Scientist: The target is holo-[acyl-carrier-protein] synthase from Bacillota: MSILGCGVDIVETERIAKAVARTRFQERVFSQAEREQLAGKGTQSWAGRFAAKEAVMKAIGTGWSRGVGFGQIEILTLETGRPIVKLSGTALEISRTLGVKEIFVSISHSRDYAVAFAVAVGEEM

The starting antibody Fv, numbered sequentially along each chain, is: VH: QVQLLQGGAGLLKPSETLSLTCAVYGGSFDVQKWSWIRQPPGKGLEWIGEINFFELTNYNPSLESRISISVDTSKNQVFLRVRFVTAADTAVYFCSGILGSDDSGENIEIWGQGTMVTVSS VL: DIVMTQSPLSLPVTPGEPASISCRSSQSLLNRNGFLSLVWYLQKPGQAPHLLIYLGSRRASGVPGRFSGSGSGTDFTLKISRVEVEDVGVYYCMQLLEPPRTFGQGTKLEIK

A model of the two together, with the target as the first chain:
Amino acid sequence: MSILGCGVDIVETERIAKAVARTRFQERVFSQAEREQLAGKGTQSWAGRFAAKEAVMKAIGTGWSRGVGFGQIEILTLETGRPIVKLSGTALEISRTLGVKEIFVSISHSRDYAVAFAVAVGEEM
Amino acid sequence: QVQLLQGGAGLLKPSETLSLTCAVYGGSFDVQKWSWIRQPPGKGLEWIGEINFFELTNYNPSLESRISISVDTSKNQVFLRVRFVTAADTAVYFCSGILGSDDSGENIEIWGQGTMVTVSS
Amino acid sequence: DIVMTQSPLSLPVTPGEPASISCRSSQSLLNRNGFLSLVWYLQKPGQAPHLLIYLGSRRASGVPGRFSGSGSGTDFTLKISRVEVEDVGVYYCMQLLEPPRTFGQGTKLEIK
């Protein structure tokens, strides 16, 4: 098992606050399960989840890419509070092509910023 | 179904400012990234610049001093301005956008119909 | 700026035959994960371009299976396994590794 990629993203919470105010943005970026976990949470939690999606996109090497959308990279929180990554569609296919077995994320935020770091691990193909 | 619809004046005199618009029609979508591309008659494509929904821009250095790209995210519209136009700016101007699909979360790329811009001599 | 060079610039083909279009970049388009920051577009007569291939080899949604893309660091190929009349137009490669985004000159595919 080796590190196949990593990604980091930082986002201003105010930018996310403005975007999340639009229902269409919420539905486009976040899955139903993600929105259920984020319901009632402050902007920093939404920004952290967004930054994690961006970090995962970078870790699997697509970064900003055609064919790979935010809905294909789902960031959920376990009962322990630990974030986990679920991939679907093209994002999943790309990860498998790279030999990715697991993606780890860490999220931190403050009033003004959220940051996320992602590490893709597996076996080189 | 979903389309990018372009607007703006297509006939200009030298030294005027070109102003073009592009908007999503046929649905309510958040555009992840807008781009402007132009094509002089009978010639190839030239990338002008791009802007994402955080309003971060990248411009072609050859045009950077004369252009600005801005977005109105509430109206899902993008704008292009090109100052001090000359005959060399005569081209078809396209907008393009990266949009998320409602069904799968897959991003798609769509282009506007193009706006012919002619700078008179 | 990354220069993209296409060949041939004109490609007359007979329907049913294969076609191959080359694109070369002035520097490697491999990202750190082995994907190519390269896309292919087709511009049919009188239309805007539309996306065929992204990441060097992946077909966009709705693109027929007869289209395929491949390449290595600086050399890329778009193949059409059997050309159909509807494939007429100008094909462009474009690099997405870094701004400014740059296109190849275009390859005009015509039916003989």
């Amino acid at each position: 098992m080796s590190i196949l990629g990593c990604g980091v993203d930082i986002v201003e919470t105010e930018r996310i606050a403005k975007a999340v105010a639009r229902t269409r943005f919420q539905e486009r970026v976040f899955s139903q399960a993600e929105r259920e976990q984020l319901a009632g949470k402050g902007t920093q939690s939404w920004a952290g989840r967004f930054a994690a999606k961006e970090a995962v996109m970078k870790a699997i090497g697509t970064g900003w890419s055609r064919g790979v959308g935010f809905g294909q990279i789902e960031i959920l929180t376990l009962e322990t509070g630990r974030p986990i990554v679920k991939l679907s569609g093209t994002a999943l296919e790309i990860s498998r092509t790279l030999g990715v077995k697991e993606i780890f994320v860490s999220i931190s935020h403050s009033r003004d910023y959220a940051v996320a770091f992602a590490v893709a691990v597996g076996e080189e193909m | 179904q979903v389309q990018l619809l372009q607007g703006g004046a297509g006939l200009l005199k030298p030294s005027e400012t070109l102003s073009l618009t592009c908007a999503v029609y046929g649905g309510s979508f958040d555009v992840q990234k807008w781009s402007w591309i132009r094509q002089p008659p009978g010639k190839g494509l030239e990338w002008i610049g791009e802007i994402n929904f955080f309003e971060l821009t990248n411009y072609n250095p050859s045009l950077e001093s004369r252009i600005s790209i801005s977005v109105d995210t509430s109206k899902n519209q993008v704008f292009l301005r090109v100052r001090f136009v000359t005959a060399a700016d005569t081209a078809v101007y396209f907008c393009s956008g990266i949009l998320g699909s409602d069904d799968s979360g897959e991003n798609i790329e769509i282009w506007g119909q193009g706006t012919m811009v002619t700078v008179s001599s | 700026d990354i220069v993209m060079t296409q060949s041939p610039l004109s490609l007359p083909v007979t329907p049913g035959e294969p076609a191959s279009i080359s694109c070369r970049s002035s520097q490697s388009l491999l990202n750190r994960n082995g994907f190519l920051s390269l896309v292919w577009y087709l511009q049919k007569p009188g239309q805007a371009p539309h996306l065929l291939i992204y990441l060097g080899s992946r077909r966009a949604s709705g693109v027929p299976g007869r289209f395929s893309g491949s390449g290595s660091g600086t050399d890329f190929t778009l193949k059409i396994s059997r050309v159909e009349v509807e494939d007429v137009g100008v094909y462009y490669c474009m690099q997405l590794l870094e701004p400014p985004r740059t296109f190849g000159q275009g390859t005009k595919l015509e039916i003989k």

Colleague: Every structure and outcome here is a computed view of the interface, with no laboratory measurement behind it.

Scientist: Using H: and L: for the heavy and light chains, and no prefix for the target, what does H:F54L do?

Colleague: Predicted binding is weaker. In the parent, this CDR-H2 phenylalanine rests against R15, I16 and F50, and its backbone hydrogen-bonds to R15. The variant cannot be placed reliably, but leucine may be too small to cover that surface.

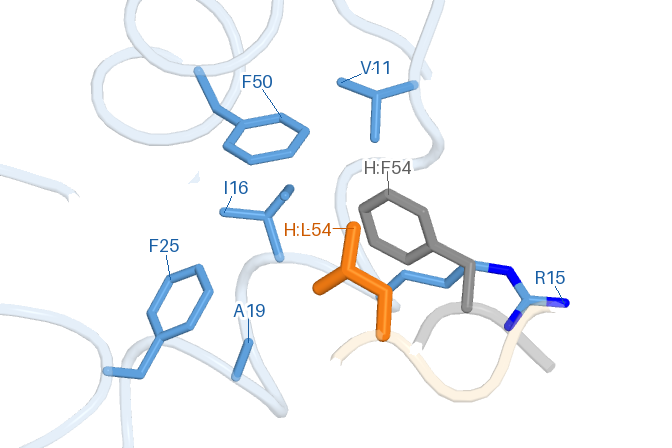
H:F54L near R15, I16 and F50, with the old side chain gray, the new one orange and target residues blue. Dashes in these pictures mark polar contacts in a single prediction; the discussion ignores those that don't recur across predictions.

Scientist: What about H:I98F, in CDR-H3?

Colleague: It weakens predicted binding. The isoleucine lies against W64 and R66 in a target loop. The variant's position is uncertain, so I can only suggest that a rigid ring fits poorly there.

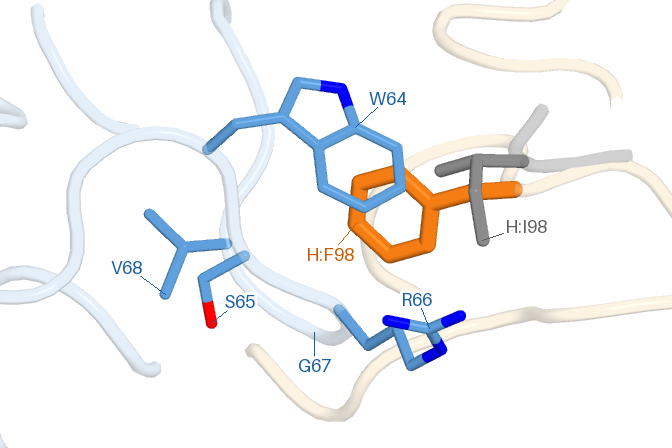
H:I98F laid onto the parent's pose, near W64 and R66.

Scientist: And L:R32K with L:L55N?

Colleague: The pair is predicted to bind more weakly. L:R32 in CDR-L1 hydrogen-bonds to the backbone of C6 and K58, while L:L55 in CDR-L2 only grazes T62, S65 and I94. Lysine keeps the charge but lacks arginine's forked arrangement of donors. That could matter, though no dependable structure separates the two effects.

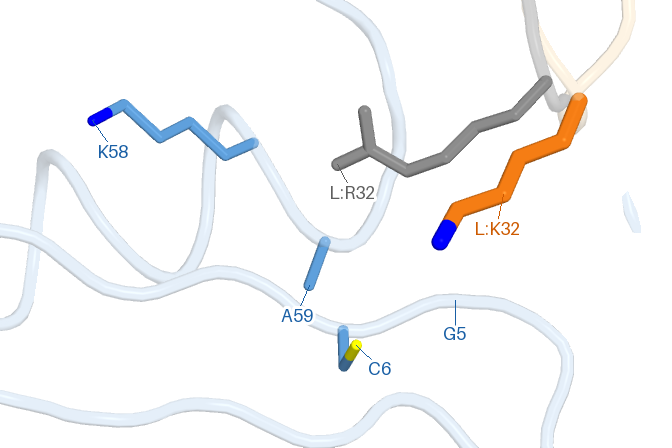
L:R32K near C6 and K58.

Scientist: How do H:E55R, H:S101E and H:D102W fare together?

Colleague: Predicted binding is weaker, with no settled placement. In the parent, H:E55 has no lasting contact, H:S101 bonds to R28 through its backbone, and H:D102 forms salt bridges with R24 and R28. Tryptophan cannot supply that negative charge, which is one possible cause among the three changes.

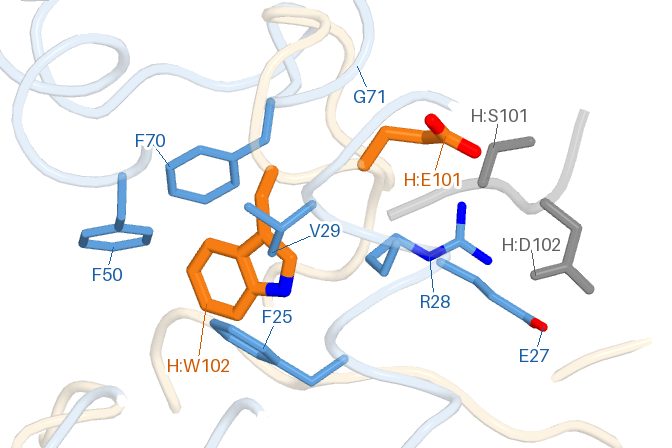
H:D102W and H:S101E laid onto the parent's pose, near F25, E27 and R28.

Scientist: What happens with H:G105R?

Colleague: Weaker binding is predicted. This CDR-H3 glycine makes a backbone-to-backbone hydrogen bond with G69. Glycine allows turns that other residues resist, so arginine might distort the loop, although the variant's geometry is unresolved.

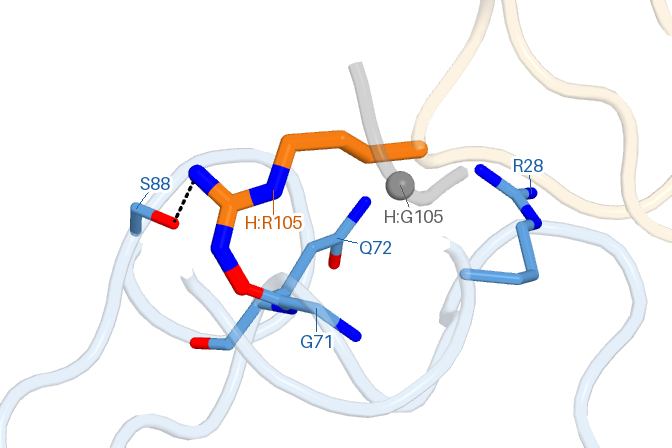
H:G105R near R28, G71 and Q72.

Scientist: Suppose we combine H:D102Y, L:N33F and L:L55Y?

Colleague: Predicted binding comes out weaker. Tyrosine removes the charge that H:D102 offers R24 and R28. L:N33 hydrogen-bonds to the backbone of A59 and I60 and touches G61 and L98, and phenylalanine has no polar group for such bonds. L:L55 makes only glancing contact. Without a trustworthy structure, none can be singled out.

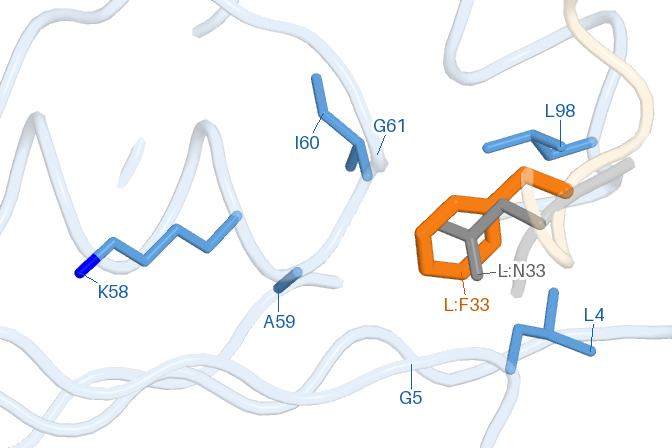
L:N33F near A59, I60, G61 and L98.

Scientist: And H:F54Y with H:G100P?

Colleague: Predicted binding is stronger, and this becomes the parent. The tyrosine keeps contact with F50, trades R15 and I16 for V11, and hydrogen-bonds to D9. In CDR-H3, proline packs against R28, replacing glycine's backbone bond to it. Elsewhere, H:F29 meets R28 and H:E55 gains a salt bridge with R15, while the bonds from H:G105 to G69 and L:R32 to K58 disappear. The added hydroxyl and a stiffer loop may each help, but they arrive together.

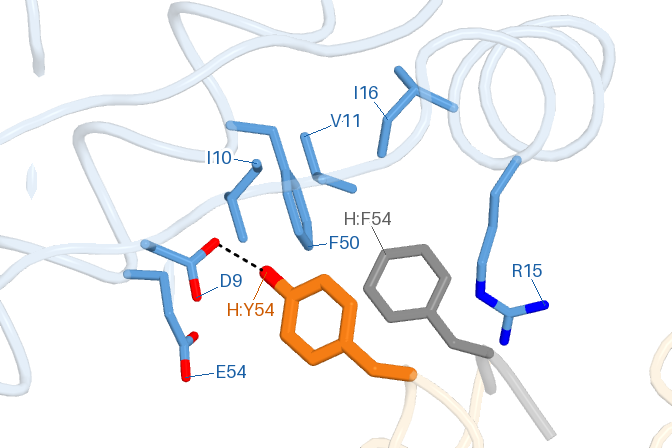
H:F54Y near D9, V11 and F50.

Scientist: What does L:F35L do?

Colleague: It strengthens predicted binding and is carried forward. The CDR-L1 phenylalanine touches I94 and L98; leucine keeps both and adds G61 and T62. The H:G105 bond to G69 returns, and L:N33 nestles against I60. A smaller hydrophobic side chain seems to let the surfaces settle together.

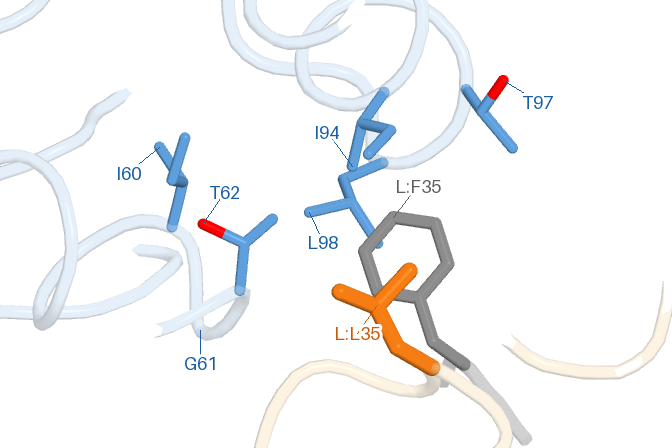
L:F35L near G61, T62, I94 and L98.

Scientist: How about H:I98P with H:G105L?

Colleague: Predicted binding is far weaker, and no reliable arrangement emerges. In the parent, H:I98 leans on R66 and H:G105 bonds to G69. Proline restricts the backbone and leucine takes away glycine's freedom, so either could reshape CDR-H3.

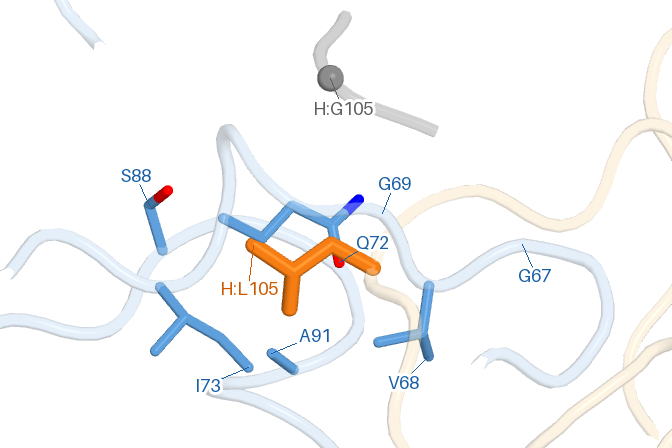
H:G105L laid onto the parent's pose, near G67, V68 and G69.

Scientist: And H:E55G with L:N33H?

Colleague: Much weaker binding is expected. Glycine cannot make the salt bridge that H:E55 now has with R15. L:N33 bonds to the A59 backbone while fitting against I60 and G61, where histidine may be too bulky. The variant has no clear placement, and either change could be responsible.

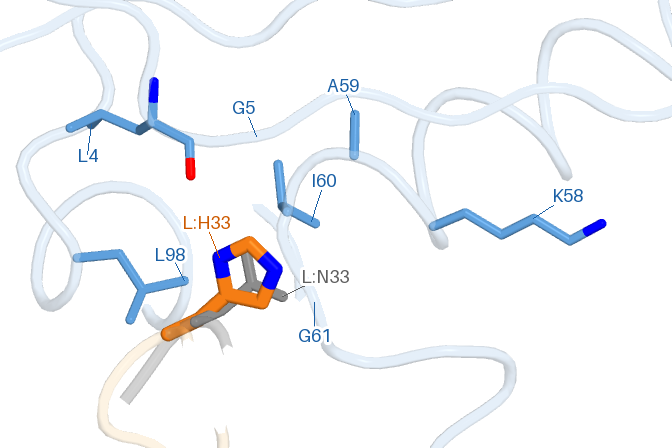
L:N33H near A59, I60 and G61.

Scientist: What comes of L:R58Y, in CDR-L2?

Colleague: Predicted binding is about the same, so the parent stays. Arginine pairs with E93 and touches I94, whereas tyrosine lies against T90 and I94. H:D102 also loses its salt bridge to R24. The new packing may roughly offset the lost charge pairs.

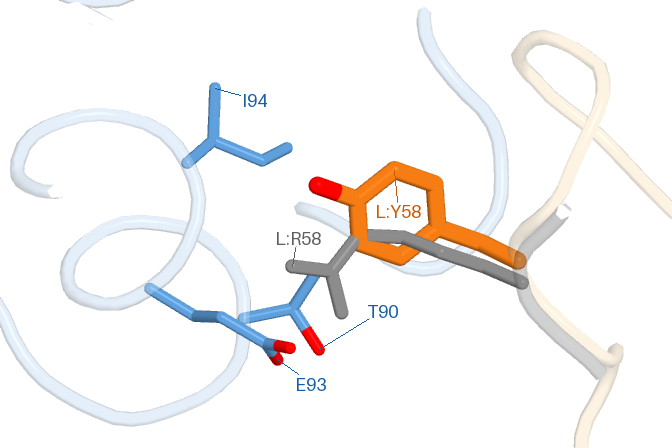
L:R58Y near T90, E93 and I94.

Scientist: What about H:D30E, H:Y54W and H:E55I?

Colleague: Together they make predicted binding far weaker. In CDR-H1, H:D30 has a salt bridge with R22 and touches F25, but the longer glutamate only brushes R22. H:Y54 bonds to D9 and packs against D9, V11 and the target's E54; tryptophan retains just V11. Isoleucine gives up the R15 salt bridge, and H:S28 loses a backbone bond to R28. Several polar contacts vanish at once, so their shares are unknown.

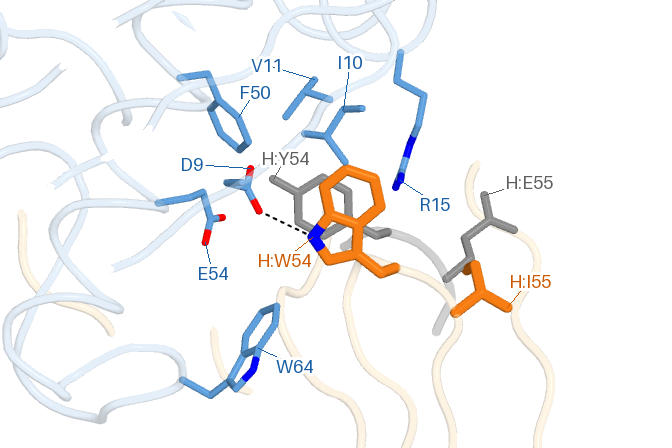
H:Y54W and H:E55I near D9, V11 and R15.

Scientist: And H:I98V?

Colleague: Predicted binding is weaker. Valine is one carbon shorter and no longer holds the contact with R66. Since phenylalanine also fares worse, this position appears to need isoleucine's particular reach and shape.

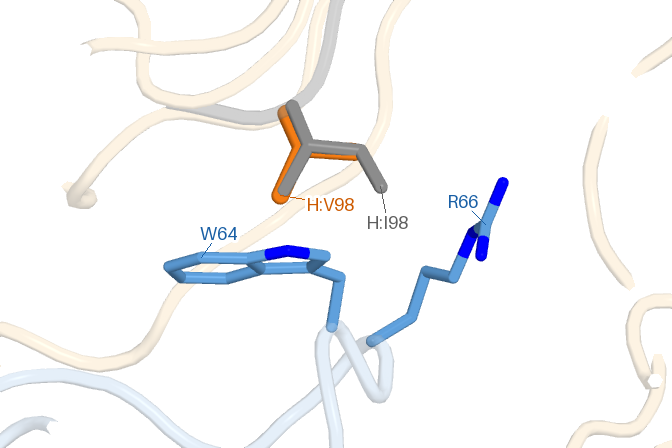
H:I98V near W64 and R66.

Scientist: How does the combination of H:S101G, L:R58Y and L:R101Y do?

Colleague: Predicted binding is stronger, making it the new parent. H:S101 has no persistent contact by now, and glycine just skims R28. L:Y58 replaces the E93 salt bridge with packing along T90, E93 and I94. Position L:101, in CDR-L3, has no steady contact before or after. H:P100 and H:N107 both gain contact with F70. L:R58Y alone makes little difference, so the other changes probably contribute, perhaps through loop shape, but the contacts do not establish how.

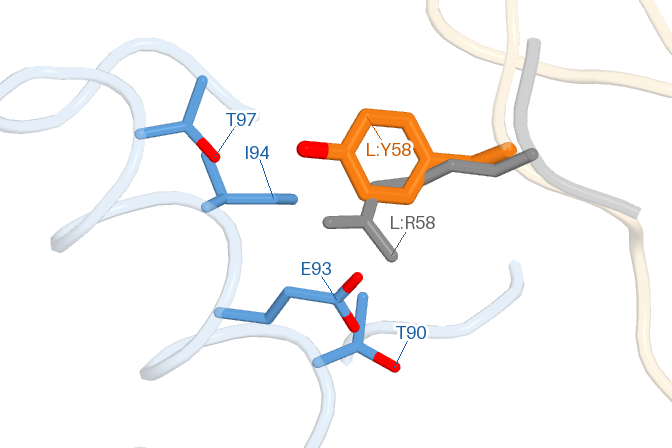
L:R58Y near T90, E93, I94 and T97.

Scientist: Which design is best overall?

Colleague: That variant, which carries H:F54Y, H:G100P, H:S101G, L:F35L, L:R58Y and L:R101Y. Its modelled interface is confident, and predicted binding is far stronger than at the start.

Its sequence is: VH: QVQLLQGGAGLLKPSETLSLTCAVYGGSFDVQKWSWIRQPPGKGLEWIGEINFYELTNYNPSLESRISISVDTSKNQVFLRVRFVTAADTAVYFCSGILPGDDSGENIEIWGQGTMVTVSS VL: DIVMTQSPLSLPVTPGEPASISCRSSQSLLNRNGLLSLVWYLQKPGQAPHLLIYLGSYRASGVPGRFSGSGSGTDFTLKISRVEVEDVGVYYCMQLLEPPYTFGQGTKLEIK

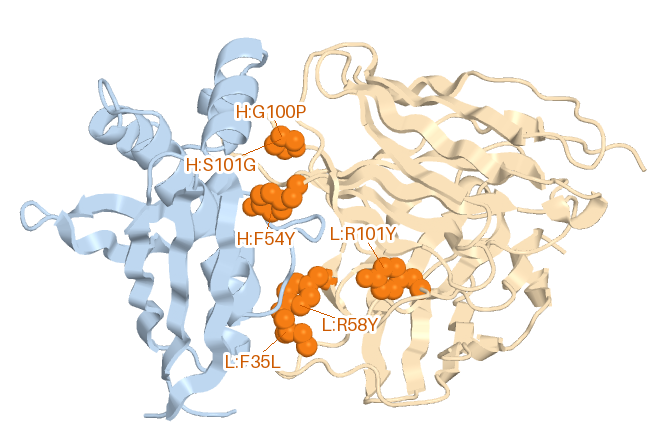
The final complex, with the target pale blue, the binder pale orange and side chains that differ from the start as orange spheres.

Scientist: So what does this target want from a binder?

Colleague: The predictions favor acidic side chains facing its arginines: H:D30 at R22, H:E55 at R15, H:D102 at R24 and R28, and H:E109 at R66. They favor aromatics near F50, with H:F53 packing there and H:Y54 also reaching D9. In CDR-H3, they favor isoleucine at H:98 and glycine at H:105, with H:P100 against R28 and F70. On the light chain, L:L35 suits the hydrophobic I94 and L98, the small polar L:N33 suits the A59 backbone, and L:58 accepts arginine or tyrosine.

The clearest things to avoid are leucine at H:54, phenylalanine or valine at H:98, and arginine at H:105. Removing the acids or putting a ring at L:33 also looks unfavorable, though that evidence comes only from combined changes.